Client: How does a minibinder grip a site made mostly of greasy helical side chains, with few charges or polar groups to anchor it?

Consultant: That is the problem this bacterial TM2 domain-containing protein poses. All structures and binding effects here are predicted, and none is measured.

Client: The target sequence is MAQILKIDSSEVKIGTNDGKVITVPISSIAYPDPRENDTVNVYQDGKNYIIKKANPTSGIYQEDGGGGKKINKHLFVWVGTFLFGGLGVDRFLRGQIGVGICKLLFSWLTLGIWELVDWIIALTKAYGSAYGSVEEITFDAAGNYTK

The starting binder is MLELYEKLKGKSKQEQGAVELMIAIDADEKELGEPLSPNIKDNAARTVAIRFGVKDADEVFAVADGIEKNPKDISPKEIDEAADEIVEMRKAFA

Co-folded model of the target and the binder:
Amino acid sequence: MAQILKIDSSEVKIGTNDGKVITVPISSIAYPDPRENDTVNVYQDGKNYIIKKANPTSGIYQEDGGGGKKINKHLFVWVGTFLFGGLGVDRFLRGQIGVGICKLLFSWLTLGIWELVDWIIALTKAYGSAYGSVEEITFDAAGNYTK
Amino acid sequence: MLELYEKLKGKSKQEQGAVELMIAIDADEKELGEPLSPNIKDNAARTVAIRFGVKDADEVFAVADGIEKNPKDISPKEIDEAADEIVEMRKAFA
Repeated sequence: MAQILKIDSSEVKIGTNDGKVITVPISSIAYPDPRENDTVNVYQDGKNYIIKKANPTSGIYQEDGGGGKKINKHLFVWVGTFLFGGLGVDRFLRGQIGVGICKLLFSWLTLGIWELVDWIIALTKAYGSAYGSVEEITFDAAGNYTK
Repeated sequence: MLELYEKLKGKSKQEQGAVELMIAIDADEKELGEPLSPNIKDNAARTVAIRFGVKDADEVFAVADGIEKNPKDISPKEIDEAADEIVEMRKAFA
């Protein structure tokens, strides 16, 4: 999360949580009528910045459009995918409700191979180079592994 | 894939487990773009052994190796085709 500190006619100064100040053109603002002290999300596309307004008071929309989901990697691998993967629980935990329902209804057509494939990927991610050094797996808004 | 599943119905639990392991590994290596580590393969074989009631992961690997080296009814080509189908199915629902 970051905060708009100052708005000039051609540029905007943004303070980040780590105490840095960045200056971006006003054209980088992806929403109308930016104001000082707005809470914003800062995205970088190469040398360009994209600034979107954060809505801290809109709890439902924040959860739907929020950042990565976190889950303990051991719980995800062994409970979500290993034990309950055939029921689609691993996909529900990733935020992929539609895929989870499809997995629950149709995975038996693969004689359990779909569950095994998902579990092996989860195992590889959790204990390999992607998440081996951390205790949590993170998923993006679409439910994909961030690493 | 239906034809392969019909062949598996007539096979021992060891062969069923080994073939499913081979398909899953192949599908995962295709999606990840790199070989799975030996430790990951060992964990997968242990899971398959439990699922199918096979003695241990070593027996699953021995059967899989035999299928690759001396294919009779079920060939590595059929396994690769089944893995492609699994990858495509997972994409279609993703």

The first round is D28S/F93A. The binder's D28, in helix 2, touches target V117, I120 and I121, while F93, in helix 5, touches C102 and W114. Does the pair improve, impair or maintain binding?

Consultant: It is predicted to improve binding, and becomes the incumbent. S28 touches only I120, A93 keeps its partners, and binder E31 and L32 gain I121. Removing a carboxylate from greasy surroundings may help, but neither mutation can be credited separately.

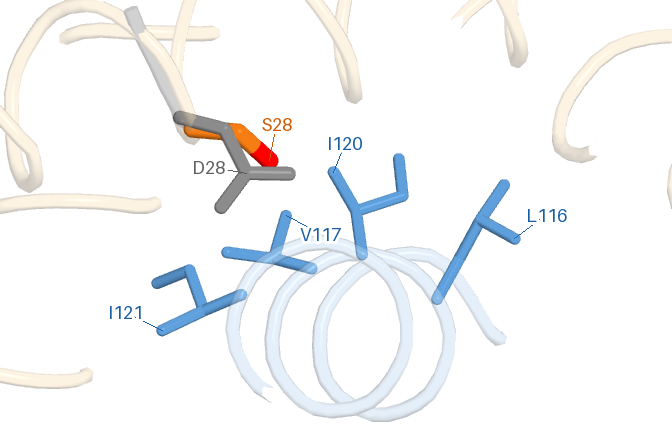
D28S beside target V117, I120 and I121, with the old side chain gray, the new one orange and target residues blue. Dashes in these pictures mark polar contacts in a single prediction; the text follows the consensus of the predictions, so the two can differ.

Client: Binder Y5, in helix 1, lies against target T110 and L111 and hydrogen-bonds to the T110 backbone. Does Y5W retain, exceed or fall short of the incumbent's binding?

Consultant: It exceeds it in the predictions and is carried forward. W5 bonds to the L109 backbone instead, keeps T110 and L111, and adds I113; binder M89 also reaches L109. The indole probably covers more nonpolar surface while still donating a hydrogen bond.

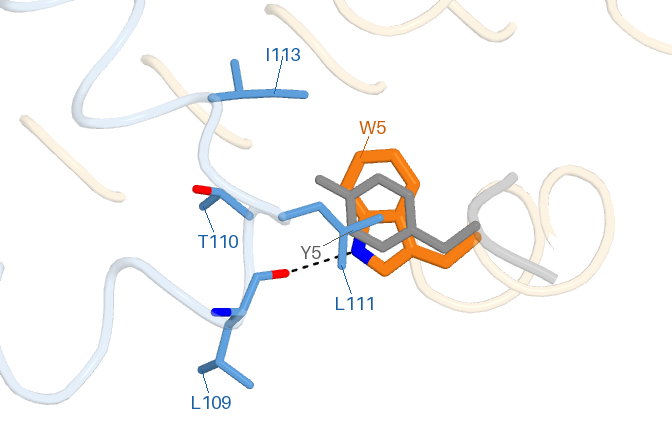
Y5W with target L109, T110, L111 and I113.

Client: Binder T47, in helix 3, rests on target F82 and W119. Would T47Y be preferred?

Consultant: No, neither is predicted to bind better, so T47 stays. Tyrosine adds L116, but binder N43 loses L123, and binder R51 shifts its backbone hydrogen bond from G112 to L111. Gains and losses may cancel.

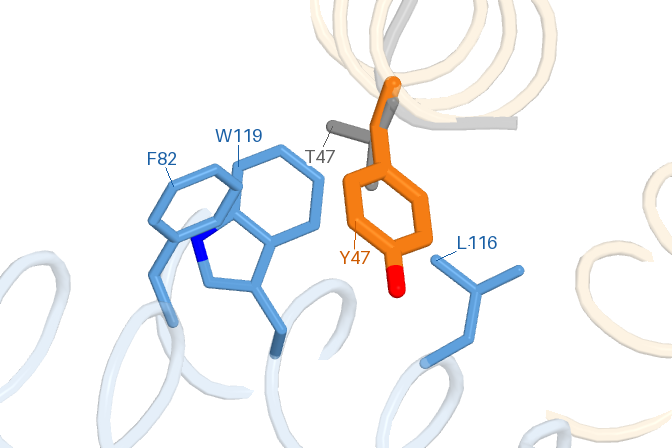
T47Y with target F82, L116 and W119.

Client: Binder A24, in helix 2, touches target L116. Does A24V make the binder less effective?

Consultant: No, it is modelled as more effective and joins the incumbent. V24 spans I113 and L116, binder E20 and R51 gain L116, and binder I40 gains I120. The extra methyl groups seem to fill a hydrophobic gap.

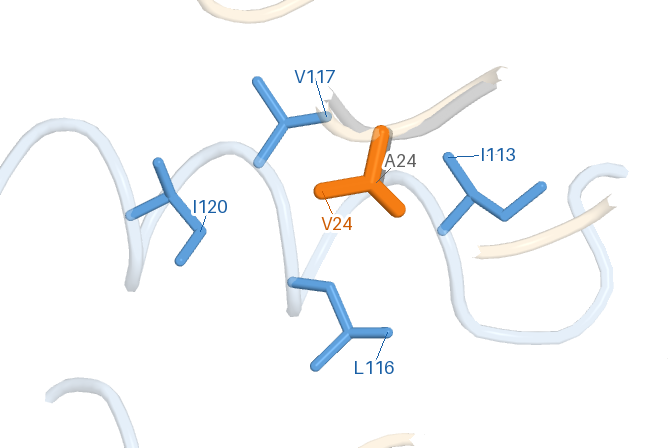
A24V with target I113, L116, V117 and I120.

Client: Binder E20, also in helix 2, now contacts target I113 and L116. If I drop E20L from the panel, do I miss a better binder?

Consultant: No, predicted binding declines. L20 keeps only I113, binder R51 stops packing against G112, and M89 loses F106 and L109. Glutamate may help position its neighbors in a way leucine cannot.

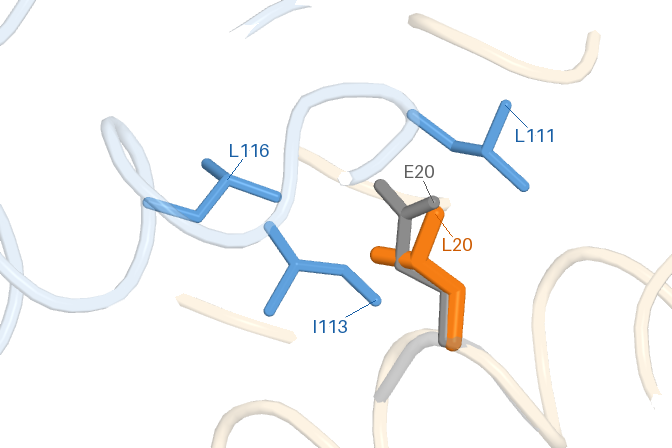
E20L with target L111, I113 and L116.

Client: Binder L32, in helix 2, meets target I121 and T124. Which way does affinity move with L32F?

Consultant: Downward, by prediction, so leucine stays. F32 keeps T124 but trades I121 for K125. The flat ring perhaps fits the isoleucine less well.

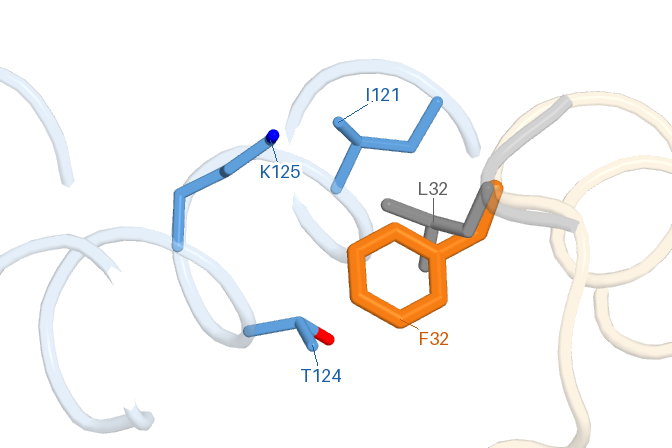
L32F with target I121, T124 and K125.

Client: Binder Q14, in helix 2, has no lasting contact with the target. What is your estimate for Q14E?

Consultant: It likely impairs binding and is set aside. E14 makes no lasting contact either, though M89 loses target F106 and L109. The contacts don't explain how the effect travels.

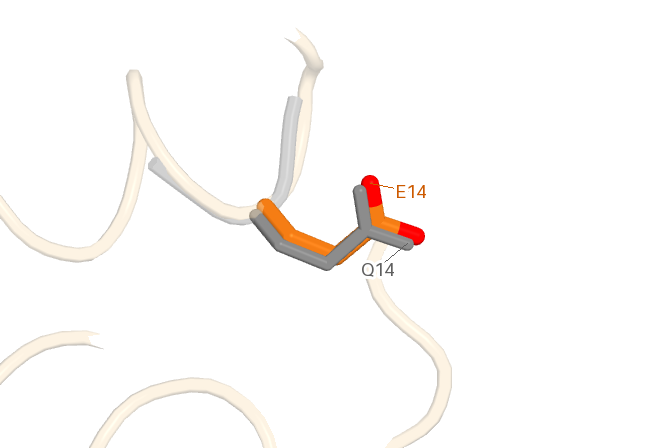
Q14E, with no target residue near enough to draw.

Client: Binder I86, in helix 5, sits on target T110 and I113. How does I86R measure up to the incumbent?

Consultant: It falls far short in predicted binding. R86 touches the same residues, but binder W5 loses T110, I113 and its bond to L109. A long, charged side chain probably disrupts this shared hydrophobic cluster.

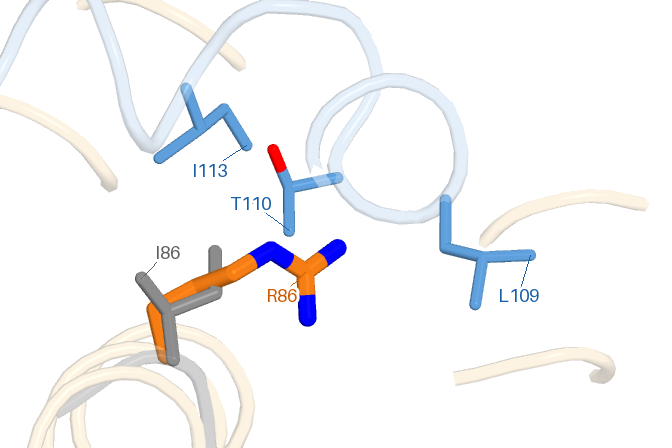
I86R with target L109, T110 and I113.

Client: Binder E20 still touches target I113 and L116, and T47 touches F82 and W119. Would E20N/T47V be preferred?

Consultant: No, the incumbent is expected to bind better. N20 bonds to the L111 backbone but loses L116, which V47 picks up. As with E20L, R51 loses packing against G112 and M89 loses F106 and L109. That hints at position 20, but the mutations aren't separated.

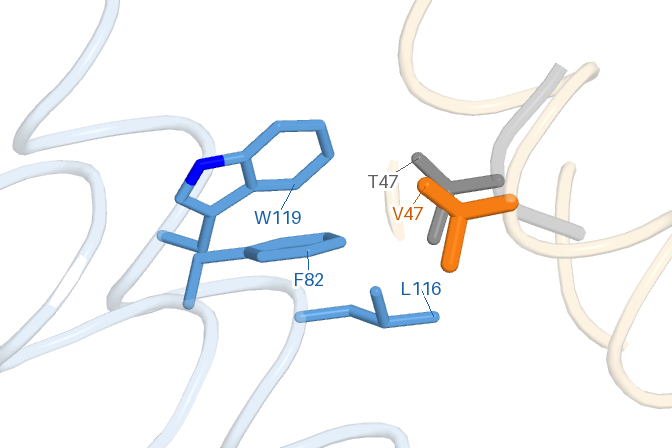
T47V with target F82, L116 and W119.

Client: Binder E59, in helix 4, makes no stable target contact. Does E59D make the binder less effective?

Consultant: No, it is predicted to be about equally effective, and the incumbent stands. D59 also stays clear of the target, and keeping the charge presumably leaves little disturbed.

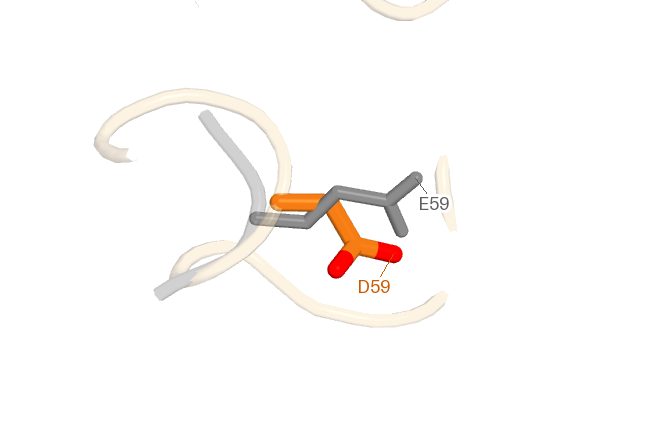
E59D, with no target residue close enough to show.

Client: Binder R51, in helix 3, hydrogen-bonds to the target's G112 backbone and leans on G112 and L116. Would skipping R51M cost me a better binder?

Consultant: No, computed binding weakens. M51 holds only L116, W5 loses T110 and its L109 bond, and M89 loses F106. Methionine cannot donate arginine's hydrogen bond, which may steady this region.

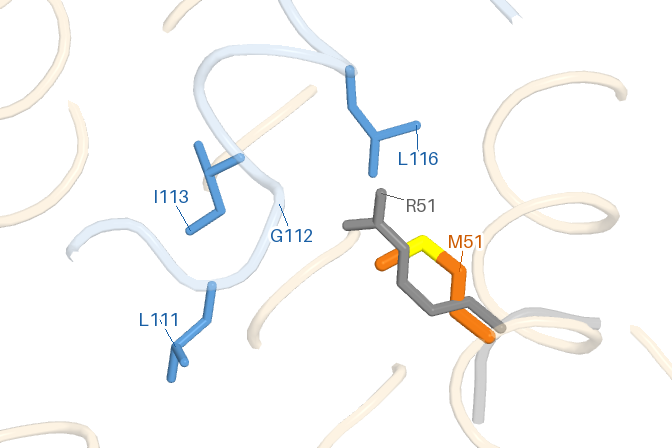
R51M with target L111, G112, I113 and L116.

Client: Binder E34, in a loop, just grazes target T124. Where does affinity go with E34R?

Consultant: Sharply downward, the predictions say. R34 bonds to the backbone of target Y127, but the binder sits in a different pose. The charge reversal may favor a poorer arrangement, though that contact doesn't explain the drop.

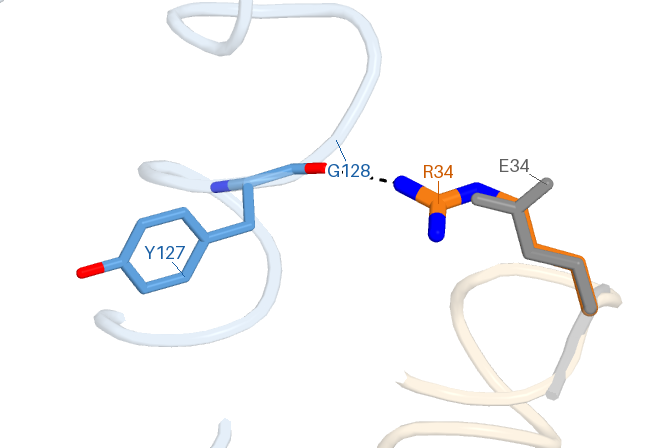
E34R with target Y127 and G128, the old binder overlaid on the new pose.

Client: Back to binder T47, against target F82 and W119. What do you expect of T47W?

Consultant: It likely impairs binding. Like tyrosine, W47 adds L116 and diverts R51's bond from G112 to L111. Here R51 also loses L116, and binder S28 loses I120. Tyrosine was tolerated, albeit before A24V, so the larger indole may overcrowd the spot.

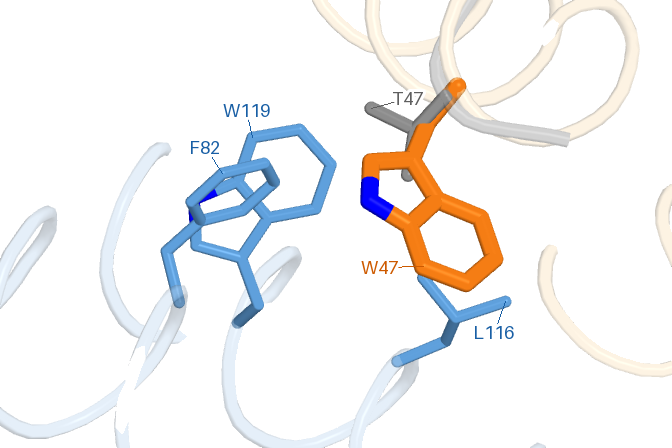
T47W with target F82, L116 and W119.

Client: Binder R51 still holds target G112 and L116. Does R51T match, beat or trail the incumbent?

Consultant: It trails far behind in modelled binding. T51 has no persistent target contact, and W5 loses T110, I113 and its L109 bond. Methionine at least reached L116, which suggests that length matters alongside hydrogen bonding.

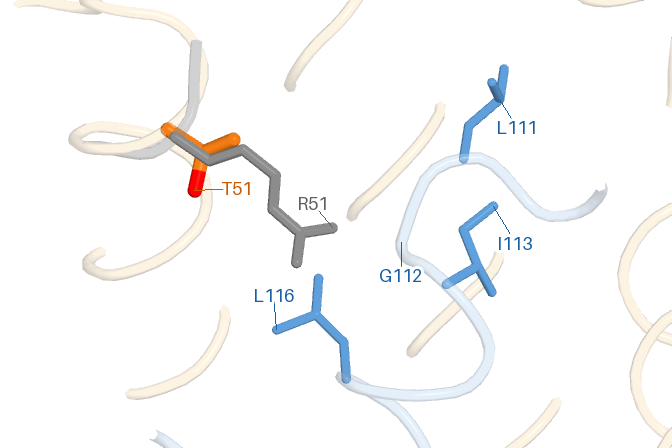
R51T with target L111, G112, I113 and L116.

Client: Binder I40, in helix 3, touches target I120 and L123. Binder R90, in helix 5, lies on W114 and V117 and forms a salt bridge with D118, near the like-charged target R91. Would I40V/R90N be preferred?

Consultant: No, the incumbent is predicted to bind far better. V40 keeps its partners, while N90 hydrogen-bonds to R91 and W114 but gives up the packing and salt bridge. Binder V24, A27 and I86 gain V117, and M89 loses F106 and L109. Losing the arginine is a plausible cause, but I40V may contribute.

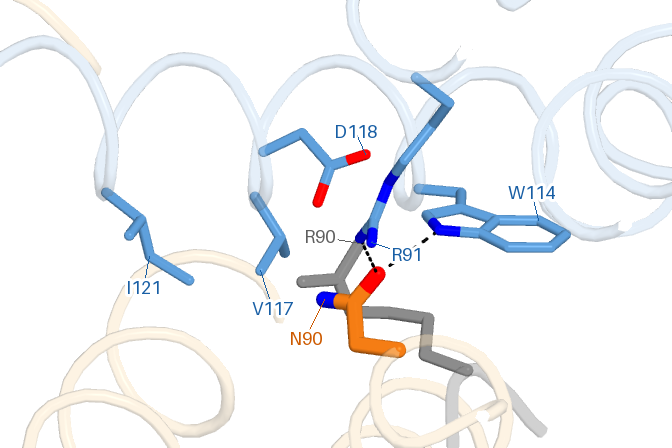
R90N with target R91, W114, V117 and D118.

Client: Which design is best overall?

Consultant: Y5W/A24V/D28S/F93A, with a confidently modelled interface and far better predicted binding than the start. Its sequence is MLELWEKLKGKSKQEQGAVELMIVIDASEKELGEPLSPNIKDNAARTVAIRFGVKDADEVFAVADGIEKNPKDISPKEIDEAADEIVEMRKAAA

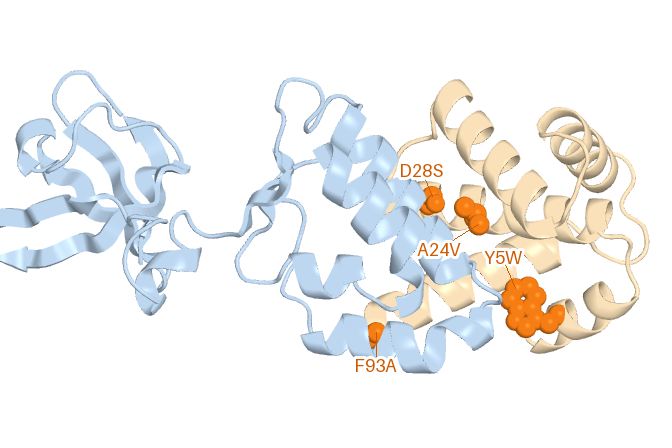
The final complex, with the target pale blue, the binder pale orange and side chains that differ from the start as orange spheres.

Client: So what does this target want from a binder?

Consultant: The predictions favor fitted nonpolar packing with a few polar anchors. Binder W5, V24 and I86 cover the target's stretch from L109 to L116, with M89 alongside, and L32 and I40 cover I120 to T124. Small residues at 28 and 93 are favored as a pair. Keep R51 for its reach to the G112 backbone, E20 beside I113 and L116, and probably R90 opposite D118. Avoid arginine at 86 or 34, phenylalanine at 32, tryptophan at 47 and glutamate at 14. An added contact helps little if it dislodges the neighbors.